Engineer: How can a binder grip a helical surface where greasy side chains sit among charged ones? The target is a Selenomonas transcriptional regulator with an XRE-family helix-turn-helix domain, and the binder is a nanobody.

Target: MTELSKNLQHIRAARGLRQQDVADGLGINRATYANYEAGQRSPNHVMLMKLAALFQVHVDDLLGFRPDESHLLPEEISLLERFRRLPVAKRAFFSRWVDFELQDNPNIDKKEPPFSSK

Starting nanobody: EVQLVESGGGLVQAGGSLRLSCAASGSISRFLAQRWYRQAPGKQRELVASIYMFGDTDYVDSVKGRFTISRDNAENTLYLQMNSLKPEDTAVYYCWDSRIGRSAQSYWGQGTQVTVSS

Computed backbone of the complex, before any changes:
Amino acid sequence: MTELSKNLQHIRAARGLRQQDVADGLGINRATYANYEAGQRSPNHVMLMKLAALFQVHVDDLLGFRPDESHLLPEEISLLERFRRLPVAKRAFFSRWVDFELQDNPNIDKKEPPFSSK
Amino acid sequence: EVQLVESGGGLVQAGGSLRLSCAASGSISRFLAQRWYRQAPGKQRELVASIYMFGDTDYVDSVKGRFTISRDNAENTLYLQMNSLKPEDTAVYYCWDSRIGRSAQSYWGQGTQVTVSS
């Protein structure tokens, strides 16, 4: 059901291992390991590290977690790059404008748009 | 291929101690589980102790508190420290090794005799 449970099953099967073989390596009951693959139980962080070591993969690969650009849309990456090139004062102004757009504030009376120039 | 060579067996008086060794040689694949079994004359081979990839251990009740399974990772050697030996511990002791490679494979040693005299 989870990305982790799918990855565990795929990695184990690709290596020709039975669930019992992984359970033996971990020193747990086969049923406990089977529950990780079924998504009915989540391994704690210690167990995740043992699984990564047993399979010789990174924990990120098990979790399907890509905290870098792989988890951001291309337009989000582009926006962050452009935001980082702004002067600090303009970054602060942009952040306040985003806050205004996200949270309707009836006490803010604005006569012009934030970036209005002629 | 992995080859297992047991040593350390012998004749000992009741109450004495022995330390069995099982040296693994051959391909350097990682172990999943290692175990000691024993077989007394006319009886079936029985599990004595297990150690798993990440250090957890299990023992049959009849040896708990008297036997300790351990390993030396640098020497790729499995040990069984046997204290407070009893005549009923008399048996041929076998090491067993399960390794991870492309798939799980298991290996047996040829056995070492332990004889405990009363």
């Amino acid at each position: 059901m989870t990305e982790l449970s799918k990855n565990l099953q795929h990695i184990r099967a690709a290596r020709g291992l039975r669930q019992q073989d992984v359970a033996d390596g971990l020193g747990i009951n086969r049923a406990t390991y089977a529950n990780y693959e079924a998504g009915q139980r989540s391994p704690n962080h210690v167990m995740l590290m043992k699984l990564a070591a047993l399979f010789q993969v990174h924990v990120d690969d098990l979790l399907g977690f890509r905290p870098d650009e792989s988890h951001l849309l291309p337009e989000e990456i582009s926006l962050l790059e452009r935001f980082r090139r702004l002067p600090v004062a303009k970054r602060a102004f942009f952040s306040r404008w985003v806050d205004f757009e996200l949270q309707d504030n009836p006490n803010i009376d604005k006569k012009e748009p934030p970036f209005s120039s002629k | 291929e992995v080859q297992l060579v047991e040593s350390g067996g012998g004749l000992v008086q009741a109450g004495g101690s022995l330390r069995l060794s099982c040296a693994a040689s051959g391909s350097i694949s990682r172990f999943l589980a290692q175990r000691w079994y024993r077989q007394a004359p006319g009886k079936q081979r029985e599990l004595v102790a297990s150690i798993y990839m990440f250090g957890d251990t299990d023992y049959v009740d009849s040896v708990k508190g008297r036997f300790t399974i351990s390993r030396d990772n640098a020497e790729n050697t499995l040990y069984l420290q046997m204290n407070s030996l009893k005549p009923e511990d008399t048996a041929v002791y076998y090491c067993w090794d399960s390794r991870i490679g492309r798939s799980a494979q298991s290996y047996w040693g040829q056995g070492t005799q332990v004889t405990v005299s009363s």

Analyst: Every structure and binding effect here is a computational prediction, with nothing measured. Numbering runs sequentially along each chain, without an antibody scheme. Initially, the nanobody's CDR1 and CDR2 loops cover the area around target G25 and L54, its R35 pairs with target D24, and CDR3 reaches target L17 and D21.

Engineer: What does F54Y in CDR2 do?

Analyst: Predicted affinity decreases sharply. Binder F54 rests against target G25, L26, K50, A53 and L54, while the tyrosine variant cannot be placed reliably. Burying a hydroxyl in this largely nonpolar patch may be costly.

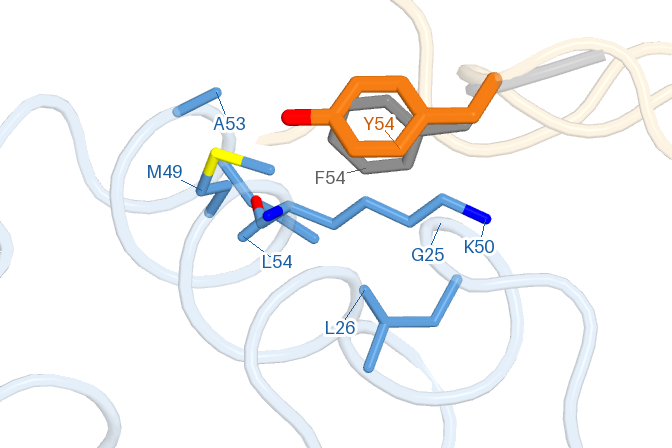
F54Y is overlaid on the earlier pose, with the old side chain gray, the new one orange and target residues, including K50 and L54, blue. Dashes in these pictures mark polar contacts in a single prediction; only those that persist from model to model count as bonds in the text.

Engineer: And S98K in CDR3?

Analyst: It ranks better and becomes the baseline, the design that further mutations build on. Serine has no stable contact, whereas lysine forms salt bridges with target D21 and D24. These apparently outweigh the like charge of target R18 nearby.

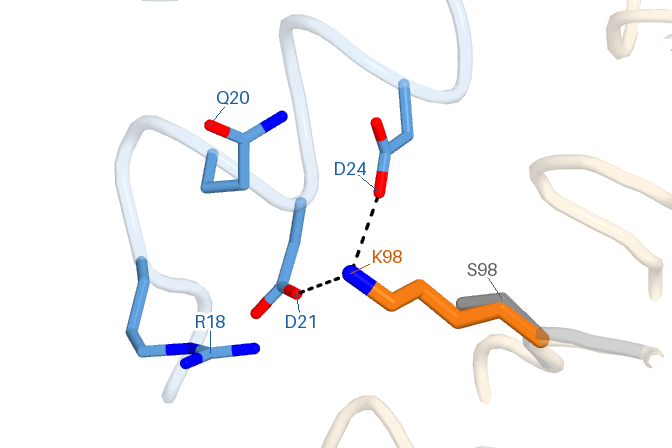
S98K appears near target R18, D21 and D24, with the old binder overlaid on the new pose.

Engineer: How does D56W in CDR2 fare?

Analyst: It ranks far worse. Binder D56 gives up a salt bridge to target K50, and no dependable binding arrangement emerges. Lost charge or added bulk could be responsible.

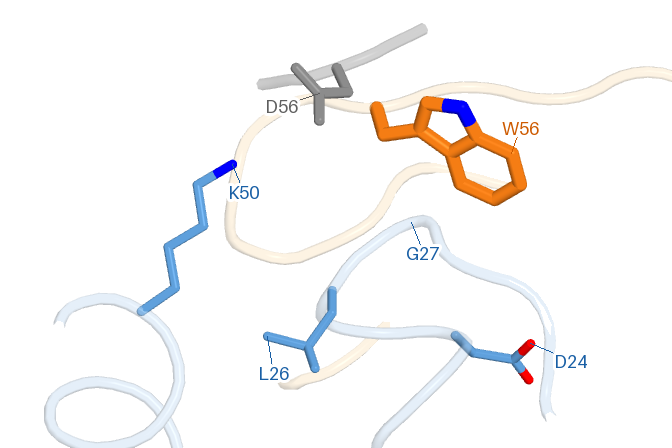
D56W is shown beside target L26, G27 and K50.

Engineer: What about R30L in CDR1?

Analyst: It is predicted to bind much more weakly. Arginine hydrogen-bonds to the backbone of target A53 and L54, at a helix end, and leans on target Q56. Leucine, whose side chain cannot donate hydrogen bonds, only grazes target L54.

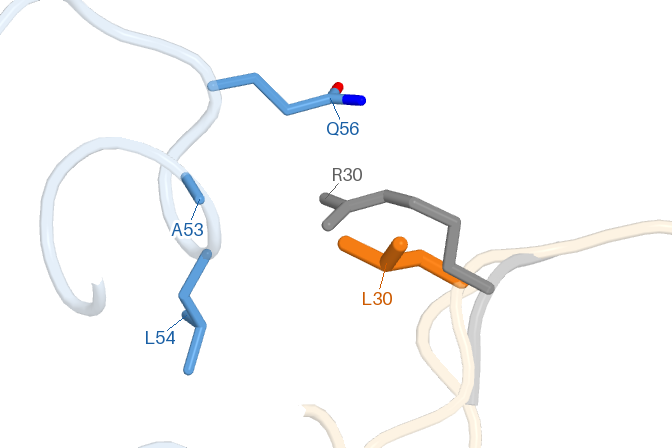
R30L is shown with target A53, L54 and Q56.

Engineer: What happens with F54I?

Analyst: Predicted affinity decreases steeply. The baseline's ring lies against target L26, K50 and A53, but with isoleucine the placement is uncertain. Hydrophobicity alone seems insufficient, so the flat aromatic shape may matter.

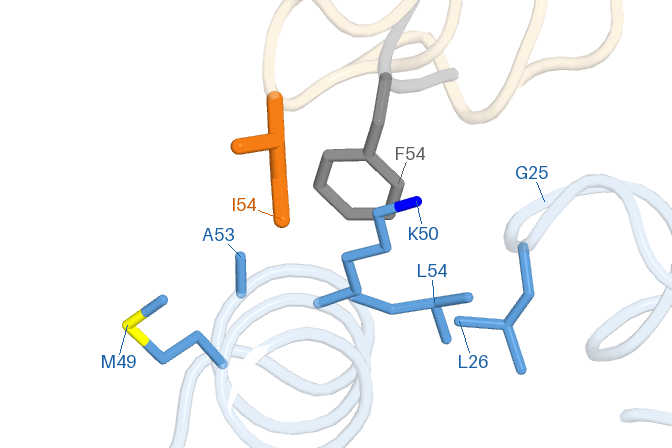
F54I is shown among target L26, K50 and A53.

Engineer: And F54Y with K98 now in the binder?

Analyst: Again it ranks far worse. Packing against target L26, K50 and A53 gives way to an unresolved interface, so the added lysine does not rescue tyrosine.

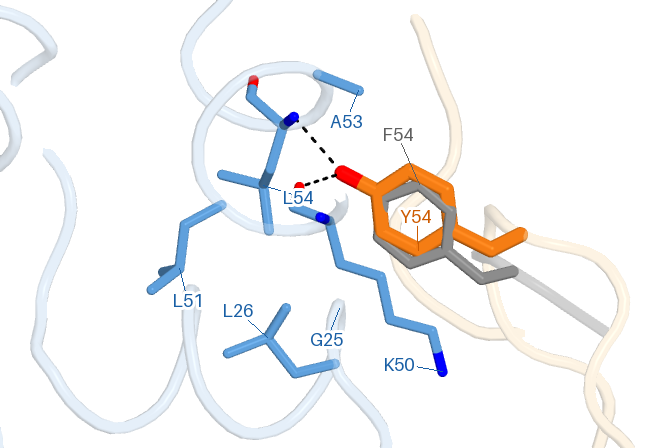
F54Y is shown near target L26, K50 and A53.

Engineer: What does L32K do in CDR1?

Analyst: This variant is predicted to bind far more weakly. Leucine nestles against target D21, G25 and L54, while lysine leaves the binder without a convincing position. Despite the nearby acid, this spot probably suits a compact nonpolar group better than a charge.

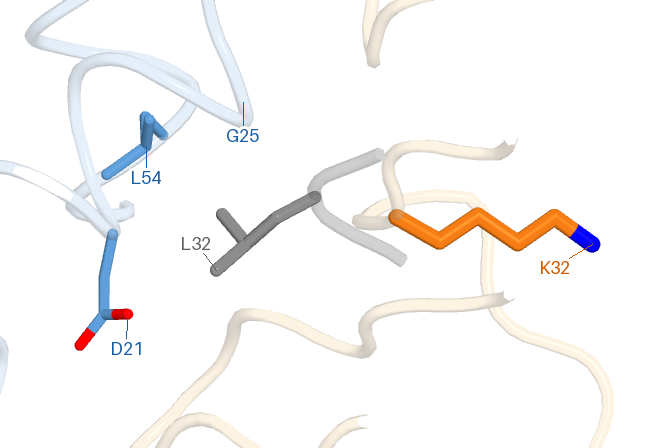
L32K is shown with target D21, G25 and L54.

Engineer: How about D56R/S103E, across CDR2 and CDR3?

Analyst: It ranks worse. Arginine trades the salt bridge with target K50 for a hydrogen bond to the target G27 backbone. Binder S103 brushes target R15 and G16, whereas glutamate finds no lasting partner. Binder A33 and I100 also lose their packing against target D24 and L17, respectively. Neither mutation can be blamed alone.

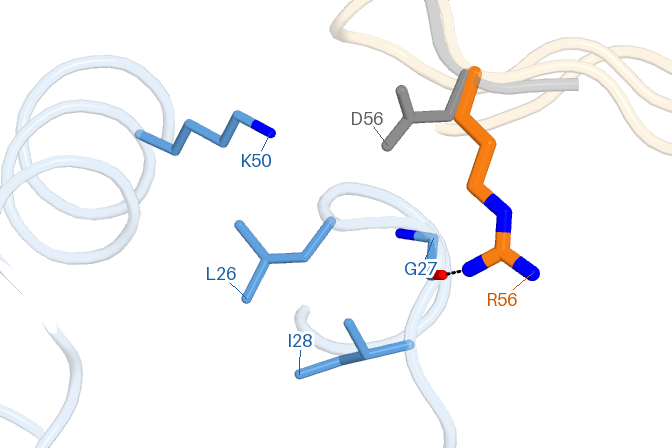
D56R is shown beside target G27 and K50.

Engineer: What comes of R30K?

Analyst: Predicted affinity decreases. Lysine keeps the charge but loses the hydrogen bonds to target A53 and L54, merely skimming target Q56. Binder I100 also loses contact with target L17. Arginine's broad array of donors seems to offer more than charge.

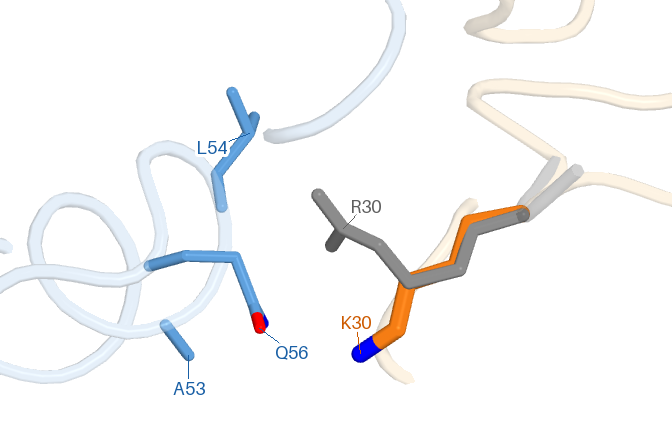
R30K is shown near target A53, L54 and Q56.

Engineer: And S103G?

Analyst: Predicted affinity increases, and it joins S98K in the baseline. Light contact with target R15 and G16 now extends to L17, which hardly explains the gain. Glycine may let the loop adopt a more comfortable backbone shape.

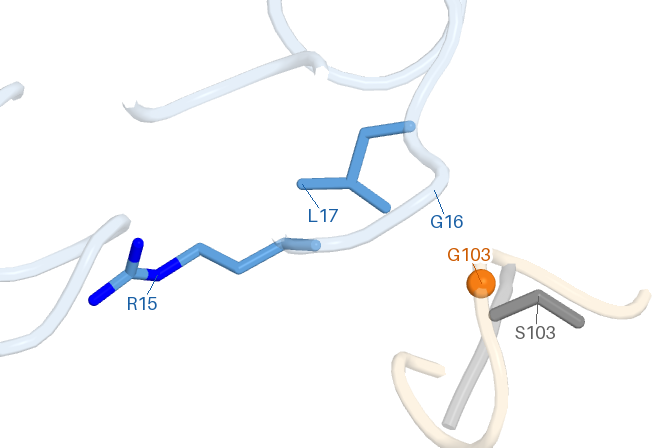
S103G is shown with target R15, G16 and L17.

Engineer: Where does R30W/G103Y land?

Analyst: It ranks far worse, with no trustworthy arrangement of the complex. It removes both the arginine that bonds to target A53 and L54 and the glycine beside target R15 to L17. Either large ring might crowd the interface.

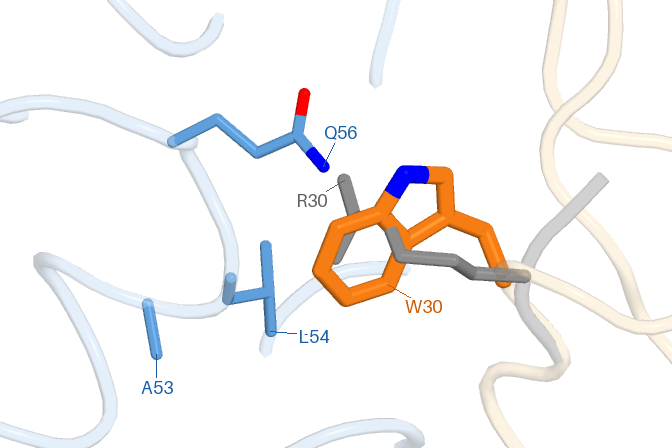
R30W is shown beside target A53, L54 and Q56.

Engineer: What about F54Q/D56Y?

Analyst: Predicted affinity decreases greatly. In this baseline, binder F54 sits against target L26, K50, A53 and L54, while D56 only lightly meets L26 and K50. The variant's contacts are too uncertain to read. Losing the phenyl ring is a plausible cause, though the mutations are not separated.

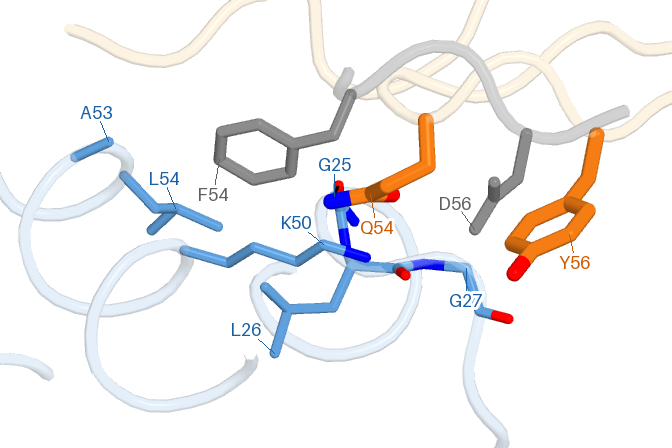
F54Q/D56Y is shown among target L26, K50, A53 and L54.

Engineer: And R30Y/L32Y, both in CDR1?

Analyst: The pair is predicted to bind much more weakly. Arginine's bonds to target A53 and L54 and leucine's fit against target D21, G25 and L54 give way to an unsettled complex. The rings may fit poorly, but their shares are unknown.

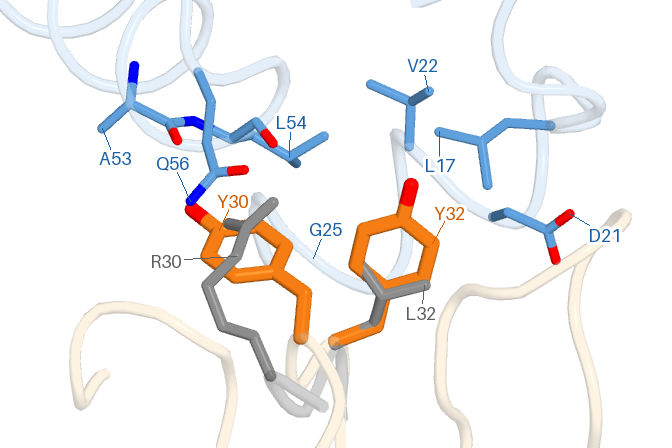
R30Y/L32Y is overlaid on the earlier pose near target D21, G25, L54 and Q56.

Engineer: How does F31V/Y52S do, in CDR1 and CDR2?

Analyst: It is predicted to bind more tightly, and both mutations enter the baseline. Binder position 31 has no persistent contact either way. Binder Y52 rests on target G27, while serine lightly skirts target D24 through G27. Binder K98 also no longer sits near target R18. Less crowding or repulsion could help, but neither mutation earns individual credit.

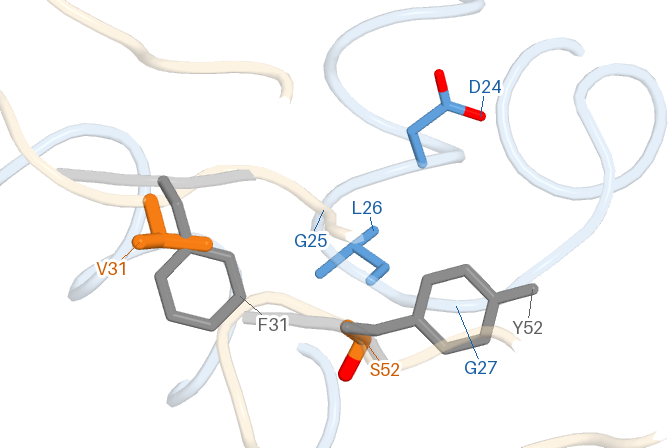
F31V/Y52S is shown with target D24, G25, L26 and G27.

Engineer: What does G101T in CDR3 change?

Analyst: Predicted affinity is essentially unchanged, so the baseline stays. Neither residue holds onto the target. Elsewhere, binder I100 leaves target L17, binder K98 approaches target R18, and a backbone hydrogen bond that the baseline makes between binder G103 and target R15 disappears, all without evident cost.

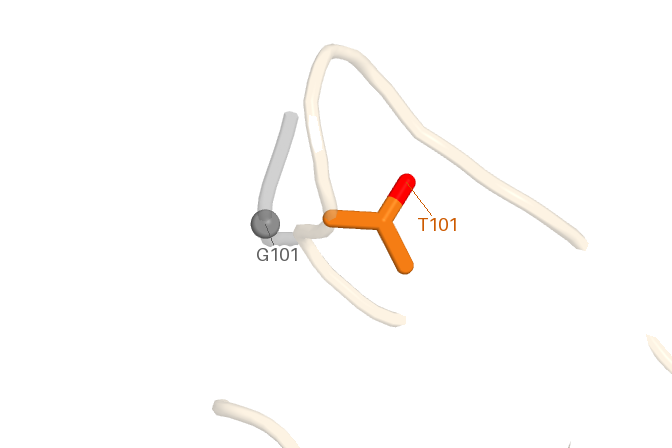
G101T is shown with no target residue close enough to draw.

Engineer: And G101T/S106E?

Analyst: It ranks about level and is not kept. Threonine still makes no steady contact, but glutamate, unlike serine, forms a salt bridge with target R18. Binder K98 again nears R18, and binder I100 loses target L17. These changes may cancel, or the bridge may be worth little.

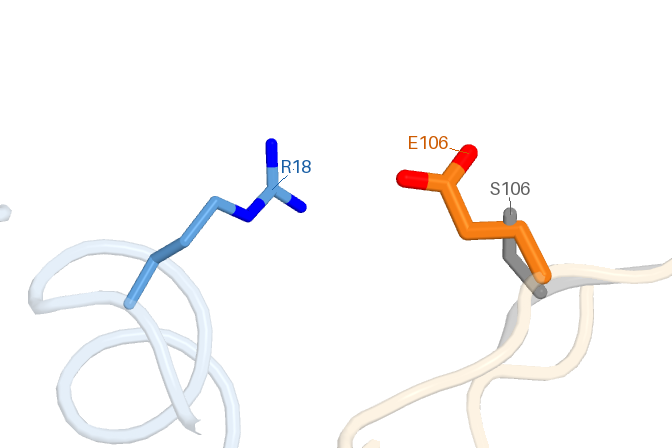
S106E is shown beside target R18.

Engineer: What happens with F54N?

Analyst: It ranks far worse. Phenylalanine contacts target K50, A53 and L54, while asparagine keeps only K50, and binder K98 moves near target R18. A small polar amide probably cannot cover the ring's patch.

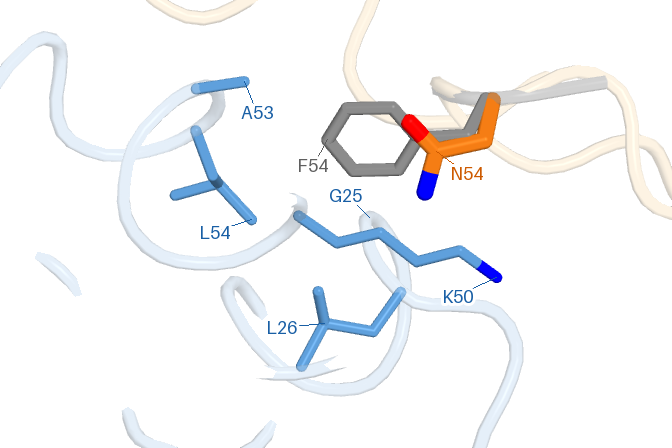
F54N is shown near target K50, A53 and L54.

Engineer: And M53Y in CDR2?

Analyst: Predicted affinity decreases sharply. Both residues make a backbone-to-backbone hydrogen bond with target G25 and lie against target G25 and L54. Binder K98 nears target R18, but that also happens in variants that rank level, so the contacts do not explain this loss.

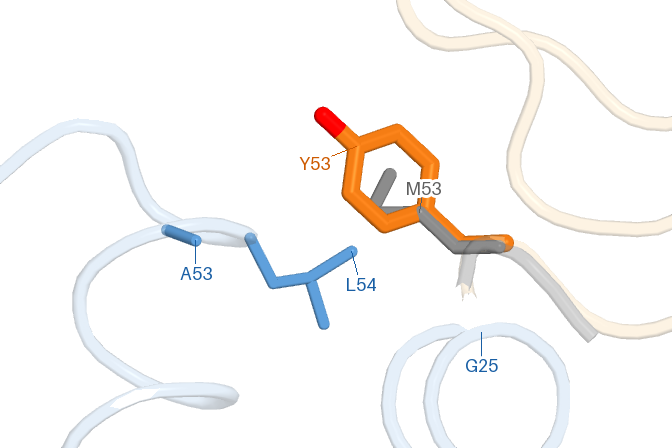
M53Y is shown with target G25, A53 and L54.

Engineer: Which design ranks best overall?

Analyst: F31V/Y52S/S98K/S103G, which ranks far better than the start and has a confidently predicted interface.

Its sequence: EVQLVESGGGLVQAGGSLRLSCAASGSISRVLAQRWYRQAPGKQRELVASISMFGDTDYVDSVKGRFTISRDNAENTLYLQMNSLKPEDTAVYYCWDKRIGRGAQSYWGQGTQVTVSS

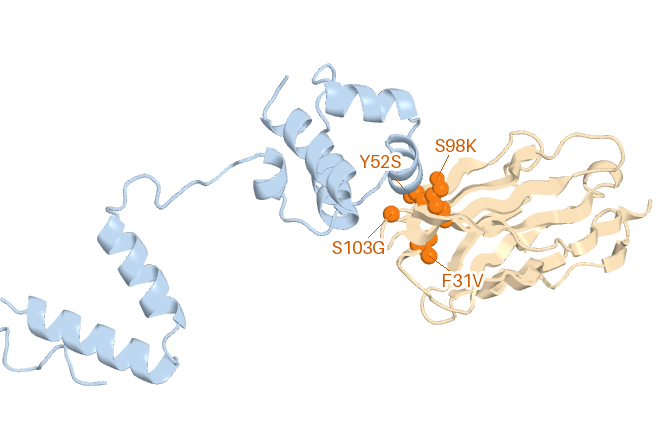
The final complex shows the target in pale blue and the binder in pale orange, with side chains changed from the start as orange spheres.

Engineer: So what does this target want from a binder?

Analyst: The predictions favor a nonpolar core of binder L32, M53 and F54 over target G25, K50, A53 and L54, with phenylalanine preferred to every replacement tried. Beside it, they favor arginine at binder position 30, bonding to the backbone at the target's helix end.

Around that core they favor complementary charges: binder R35 and K98 facing target D24, K98 also reaching target D21, and binder D56 facing target K50. They also prefer glycine at binder position 103, next to target R15, and the smaller V31 and S52 as a pair. They argue against polar or bulkier replacements in the core, and against assuming that any extra salt bridge improves predicted affinity.